The starting design was a 63-residue helical minibinder directed at a DUF411 domain-containing protein from Neisseria.

Target: MKNKLSFVVLSLLLVACQKTDIQQENMNLQEKTAPLSVVGHSSSYPTSAQKRLKEQLTVNRDANCGCCHQWIEHAKADSWVIKDVVLSSNAKVAEIKDQYAIAPEMRSCHTTVSSSGYVFEGHVPMKAMTAFLENPPENAIGLAVPSMPVGSVGMEDGGHFMPYEVMQLNHDGTYQVFAKIDQPSDQY

Starting binder: MREERAKIIKKLIQEFIENDIDYEIASFYIDQLENAKSDEEFFRVALAAQKQMYQYYKLRQEQ

Backbone model:
Amino acid sequence: MKNKLSFVVLSLLLVACQKTDIQQENMNLQEKTAPLSVVGHSSSYPTSAQKRLKEQLTVNRDANCGCCHQWIEHAKADSWVIKDVVLSSNAKVAEIKDQYAIAPEMRSCHTTVSSSGYVFEGHVPMKAMTAFLENPPENAIGLAVPSMPVGSVGMEDGGHFMPYEVMQLNHDGTYQVFAKIDQPSDQY
Amino acid sequence: MREERAKIIKKLIQEFIENDIDYEIASFYIDQLENAKSDEEFFRVALAAQKQMYQYYKLRQEQ
Repeated sequence: MKNKLSFVVLSLLLVACQKTDIQQENMNLQEKTAPLSVVGHSSSYPTSAQKRLKEQLTVNRDANCGCCHQWIEHAKADSWVIKDVVLSSNAKVAEIKDQYAIAPEMRSCHTTVSSSGYVFEGHVPMKAMTAFLENPPENAIGLAVPSMPVGSVGMEDGGHFMPYEVMQLNHDGTYQVFAKIDQPSDQY
Repeated sequence: MREERAKIIKKLIQEFIENDIDYEIASFYIDQLENAKSDEEFFRVALAAQKQMYQYYKLRQEQ
């Protein structure tokens, strides 16, 4: 007996990713004109006092996962505190996914758990994690990027890009679109 | 049903090779299929693999 999987559910997803940046991240005070003072005195810019560390992320992965490593480097570059847990096999990584009841079709190569207890499955953009953690939906357990889409964070491939969706995972085992990533600039 | 799973896995491996699917992606799906604990899990993973393979094929056609 074959199970039918319906694709119709995906056609009604919100197009909220057209507003991927409610604070206009392009204008979000990322001023290239931020002063670079070369006056021999150290600038008045405190190096770490005004920048908070993001939550600790525990990343569960297999030793041979190259894209997992690349994703971790992106997270470190975005000031996340990483606890890298290298497990003896992908079967051991799958045990973590089973613990969180992540649907099989939502799974990817690595499973990240934040110190606040949310799961981030696969190549979730750091931008999406930040947006989620600022106001977590009450019914959500976290986010997933199914599989390893070409051009996703940690899967960059010379400008080749596969549009994908960041999925919200819910406590009741359902899932829904959180954001659409239609081009590379949507994920940084 | 074990014999049918093996047939499906072999066909998927052949399709991954024919479509030049990235080794990490292919091995990820094969590992999940080999370790699936129910027929439902197996078929959900197999369908996900076919969807991914179709997206990869589309990307290559656009090069």

The binder sat on its second and third helices. Helix 2 faced the target's G66, R107 to C109, S147 and M148, while helix 3 ran past the target's P104, E105, V150 and M162. Between the helices, binder K37 formed a salt bridge with target D98.

All structures and outcomes here were computed, not measured. Each variant changed the binder and was compared with the reference, the best design up to that point.

## Variant 1: F28L, Y29N

In helix 2, F28 lay against target R107, S108, C109 and M148, and Y29 hydrogen-bonded to target S147. The changes F28L and Y29N deserved a look, because they greatly impaired predicted binding. The binder shifted, L28 lost target C109, and N29 found no steady partner. The smaller side chains probably filled this surface less well.

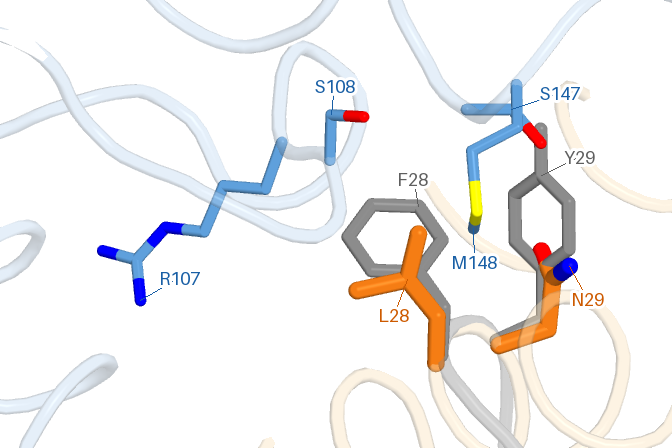
F28L and Y29N near target R107, S108, S147 and M148, with old side chains gray, new ones orange and target residues blue. These views use one predicted model apiece and draw its polar contacts as dashes; only those that persist from model to model count as bonds in the text.

## Variant 2: Y29T, R44H

Y29T replaced the hydrogen-bond partner of target S147, and R44H replaced a helix 3 arginine that rested on target P104 and paired with E105. Modelled binding was much looser. The pose moved and both polar links vanished. Histidine, shorter and mostly uncharged, was probably a poor partner for glutamate.

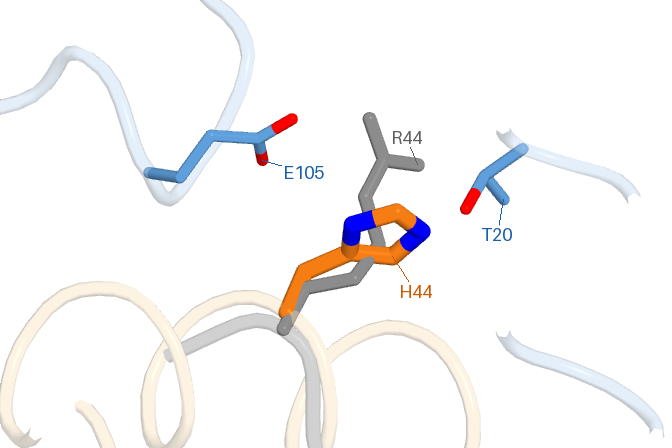
R44H near target T20 and E105.

## Variant 3: I30M, R44K

I30, in helix 2, had no steady contact, whereas R44 held target P104 and E105. Upon I30M and R44K, the complex was predicted to form far less readily. K44 kept the salt bridge but left P104, and the binder shifted. Charge alone may not have replaced arginine's flat guanidinium group, although I30M could also have contributed.

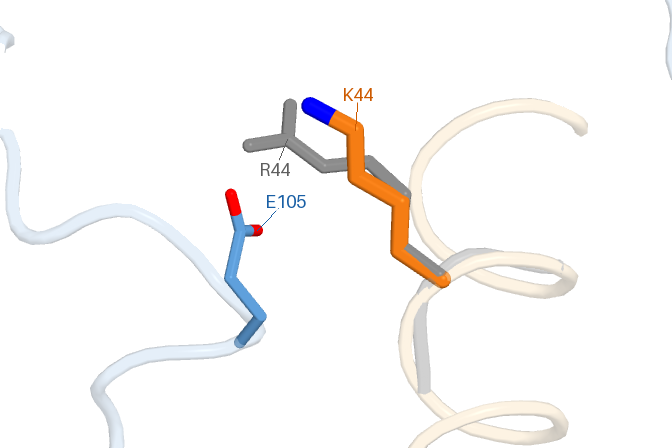
R44K beside target E105.

## Variant 4: E24M, A48G

E24 in helix 2 hydrogen-bonded to the backbone of target G66, and A48 in helix 3 touched target E105. E24M with A48G merited attention, because it impaired predicted binding. M24 traded the hydrogen bond for packing on target C65 and C67, while G48 lost contact. Glycine may also have destabilized the helix.

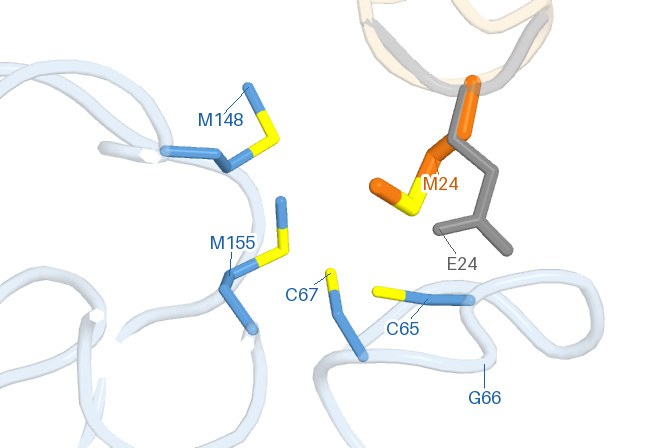
E24M near target C65, G66 and C67.

## Variant 5: Q32V, R44Y, A48G

Q32 in helix 2 grazed target P104 and R107, R44 paired with target E105, and A48 touched that same glutamate. Introducing Q32V, R44Y and A48G gave far looser predicted binding. No reliable placement emerged. Losing the salt bridge was one plausible cause, and poorer helix formers at 32 and 48 another.

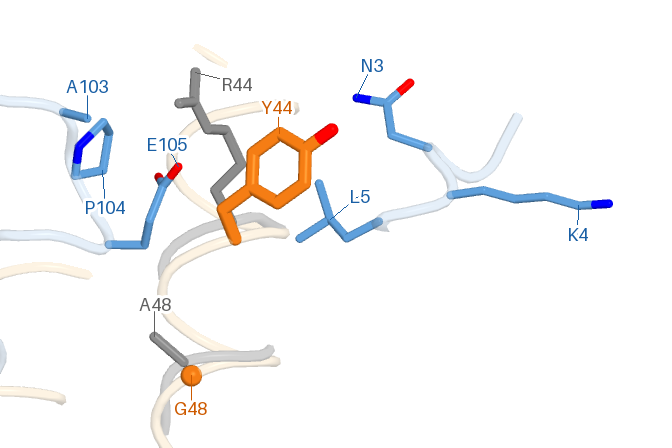
R44Y and A48G near target A103, P104 and E105.

## Variant 6: R44D, L47F

R44 bridged to target E105, while L47, a helical turn away, had no steady partner. Upon R44D and L47F, the modelled complex formed much less readily. Its geometry was uncertain, but aspartate would presumably have repelled the glutamate that arginine attracted.

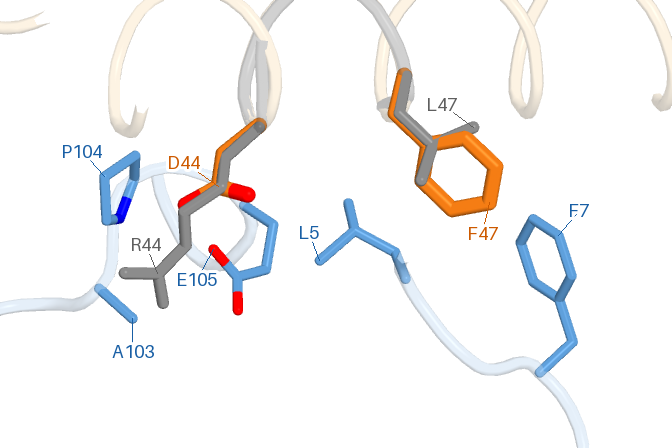
R44D and L47F near target A103, P104 and E105.

## Variant 7: F28S, A48N

F28 covered target R107 to C109 and M148, and A48 met target E105. F28S with A48N was instructive, because it severely impaired predicted binding. The binder had no dependable position. Serine probably left bare the surface the ring had covered, though the effect of A48N could not be separated.

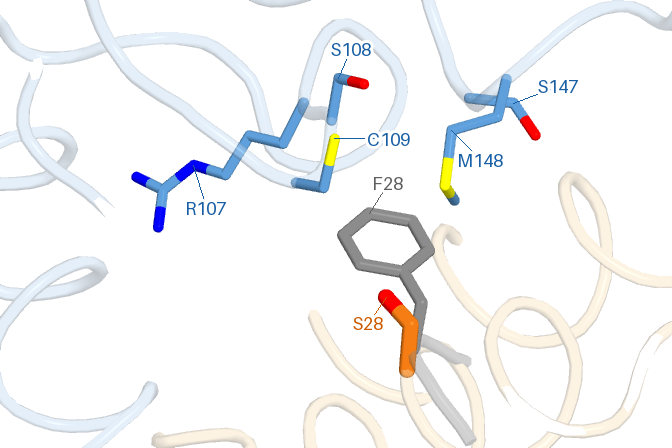
F28S near target R107, S108, C109 and M148.

## Variant 8: D31F, R44E

D31 in helix 2 brushed target N90, and R44 paired with target E105. With D31F and R44E introduced, computed binding was far looser. The pose was again unresolved. As with R44D, an acid facing an acid was the likely difficulty.

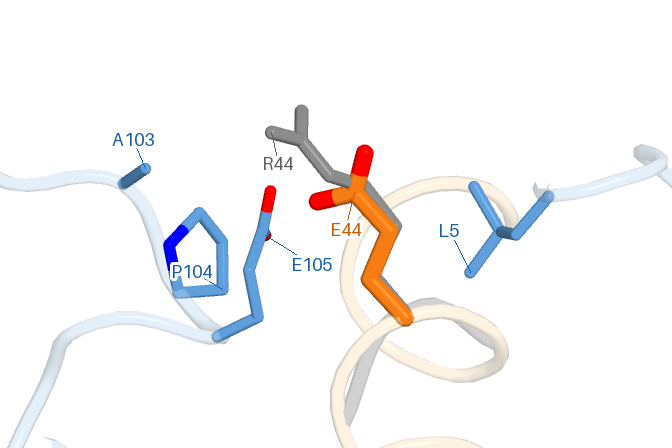
R44E near target P104 and E105.

## Variant 9: Y29T, D31T

Y29 hydrogen-bonded to target S147, and D31 just reached target N90. Upon Y29T and D31T, the complex was predicted to form about as readily. Neither threonine held a contact, but the binder shifted, bringing I25 onto target M155 and Q32 and V45 to target P104, which may have compensated. This tolerance pointed toward R44H as the main liability in variant 2.

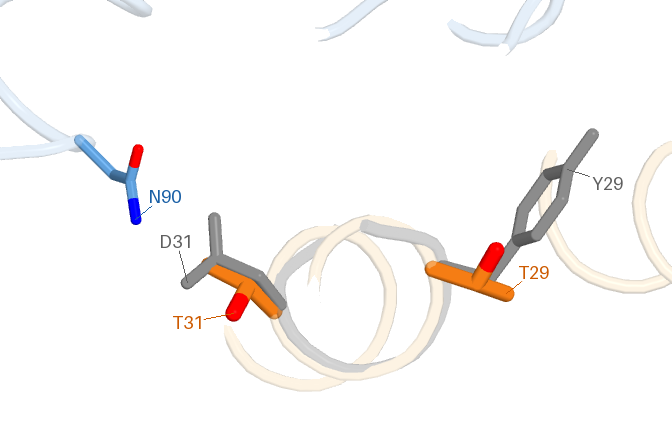
Y29T and D31T, with target N90.

## Variant 10: K51N, Y56R

In helix 3, K51 had no steady partner and Y56 lay on target V150 and M162. K51N with Y56R was worth examining, because it sharply impaired predicted binding. No trustworthy arrangement was found. A charged arginine may have suited that nonpolar patch poorly.

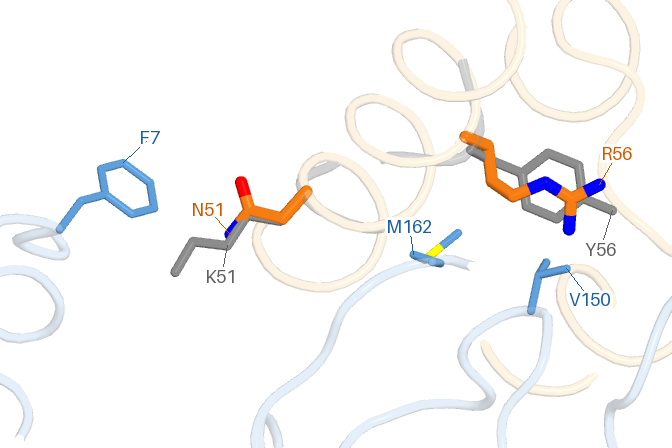
K51N and Y56R near target V150 and M162.

## Variant 11: K11E, V45F

K11 in helix 1 made no steady contact, and V45 in helix 3 skimmed target P104. Introducing K11E and V45F gave tighter predicted binding, and this variant became the reference. F45 packed on P104, while E11 remained unengaged. The binder resettled, with Y29 and Q52 against target M148 and Q52 hydrogen-bonding to its backbone instead of target S147. Aromatic rings pack well on proline, making V45F the likelier contributor, though it was not tested alone.

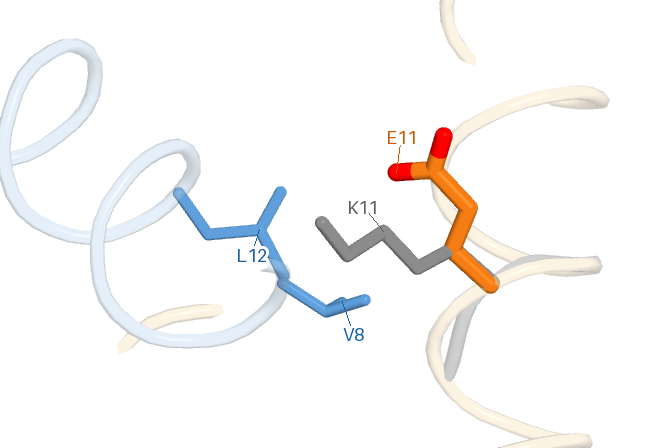
K11E near target V8 and L12.

## Variant 12: F28W, L47G

F28 now contacted target S108, C109 and M148, and L47 grazed target L13. Upon F28W and L47G, the modelled complex formed less readily. W28 added target R107, but the pose moved and Y29 and Q52 stopped packing on target M148. The larger ring or a glycine-weakened helix 3 could have been responsible.

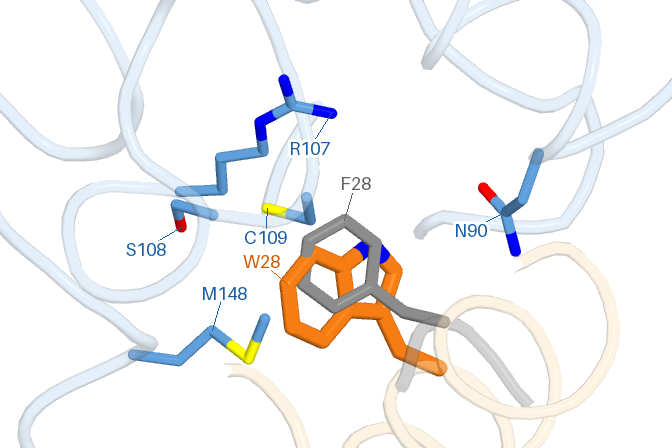
F28W near target R107, S108, C109 and M148.

## Variant 13: K7E, I21V, Q50L

K7 in helix 1, I21 in the following loop and Q50 in helix 3 all lacked steady contacts. K7E, I21V and Q50L deserved a look, because together they improved predicted binding, making this variant the reference. The pose shifted, yet none of the new residues engaged the target, so the contacts did not explain the gain.

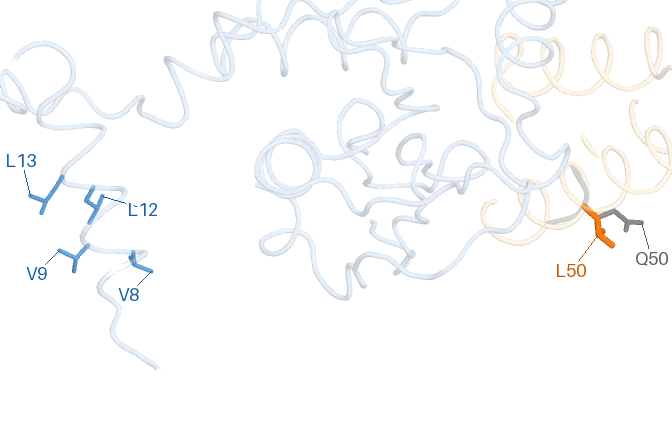
Q50L near target V8, V9, L12 and L13.

## Variant 14: E24W, Q52T

E24 and Q52 hydrogen-bonded to the backbones of target G66 and M148, respectively. With E24W and Q52T introduced, predicted binding held about steady. In a shifted pose, W24 spread across target D62, N64, C65 and N90, and T52 hydrogen-bonded to target S147. These gains may have offset the lost backbone bonds.

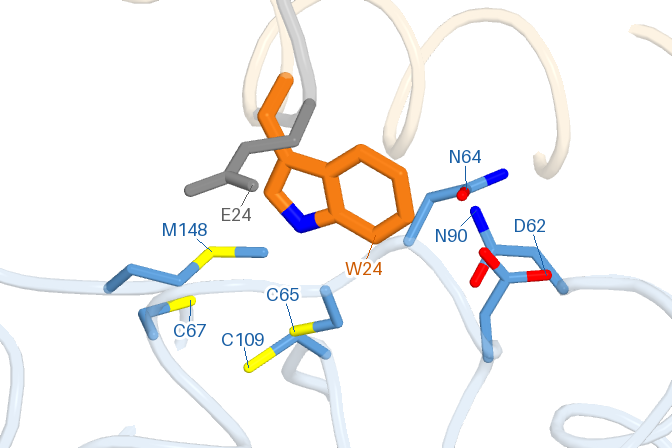
E24W near target D62, N64, C65 and N90.

## Variant 15: D20G, N35I

The loop residue D20 had no steady partner, and N35 in helix 2 brushed target A91. Upon D20G and N35I, the computed complex formed about as readily. I35 packed on A91, but Y29 lost its hydrogen bond to target S147, perhaps cancelling a small nonpolar gain.

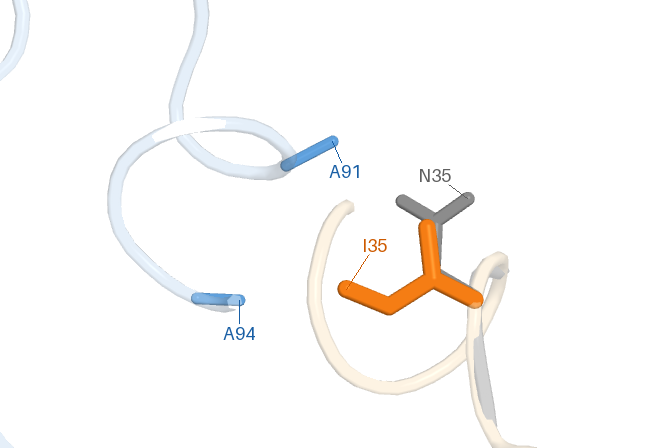
N35I near target A91 and A94.

## Variant 16: R2S, F28W, E40D

R2 near the N-terminus and E40 in helix 3 had no steady contacts, while F28 lay on target S108, C109 and M148. R2S, F28W and E40D were informative, because together they hardly moved predicted binding. W28 kept those contacts and added target R107. Tryptophan apparently fitted, casting suspicion on L47G in variant 12, although the references differed.

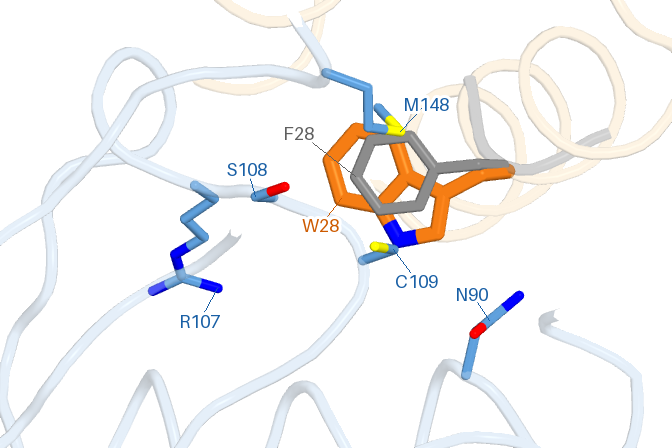
F28W beside target R107, S108, C109 and M148.

## Variant 17: R5Y, Y29D, N35G

R5 in helix 1 was unengaged, Y29 contacted target S147 and M148, and N35 grazed target A91. Introducing R5Y, Y29D and N35G gave much looser predicted binding. None of the replacements held a contact, and the shifted binder lost the hydrogen bonds from Q52 and Q55 to the backbones of target M148 and V150. Since threonine had been tolerated at 29 earlier, aspartate's charge or the helical glycine may have mattered more than the missing ring.

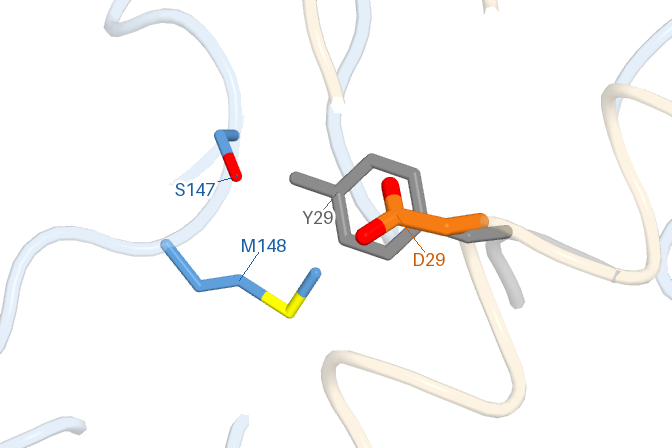
Y29D near target S147 and M148.

## Variant 18: E24D, A48S

E24 hydrogen-bonded to the backbone of target G66, and A48 lightly touched target S147. Upon E24D and A48S, the complex was predicted to form more readily, and this variant became the reference. D24 kept the bond and added packing on target C65, while S48 only skimmed target P104, E105 and S147. The shorter acid may have fitted more snugly, but neither change was isolated.

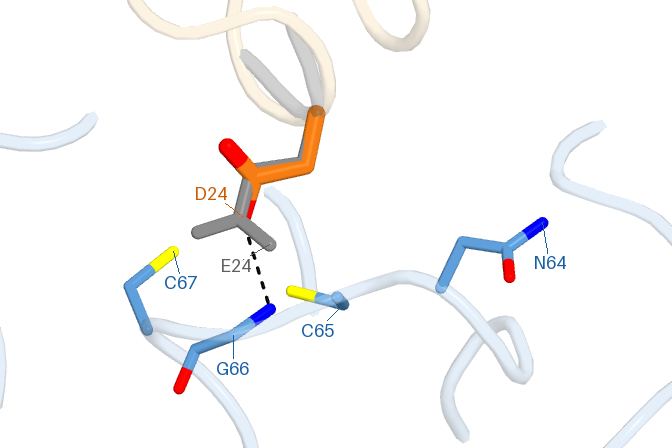
E24D near target N64, C65, G66 and C67.

## What the predictions favored

Variant 18 was the best design overall, carrying K7E, K11E, I21V, E24D, V45F, A48S and Q50L. It was predicted to bind far better than the start, with a confidently modelled interface.

Final binder: MREERAEIIKELIQEFIENDVDYDIASFYIDQLENAKSDEEFFRFALSALKQMYQYYKLRQEQ

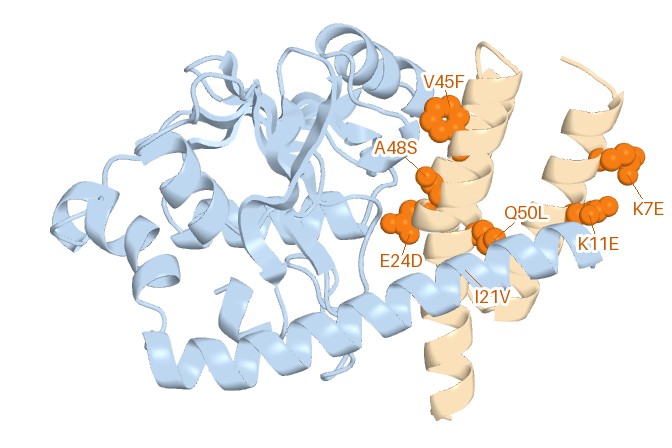
The final complex, with the target pale blue, the binder pale orange and side chains that differ from the start as orange spheres.

On binder helix 2, the predictions favored an aromatic ring at 28 over target R107 to C109 and M148, flanked by I25 and the more replaceable Y29. Aspartate at 24 suited target C65 and G66, although tryptophan was tolerated. D31 bonded to target N90, and the loop's K37 paired with target D98.

On helix 3, they favored arginine at 44 for target E105 and phenylalanine at 45 for target P104. Glutamines at 52 and 55 bonded to the target backbone at M148 and V150, while L59 covered target V150, H160 and M162.

Because changes always came in groups, the warnings remained inferences. The predictions argued against replacing R44, even with lysine, shrinking F28, placing aspartate at 29 or arginine at 56, and putting glycine into the binding helices.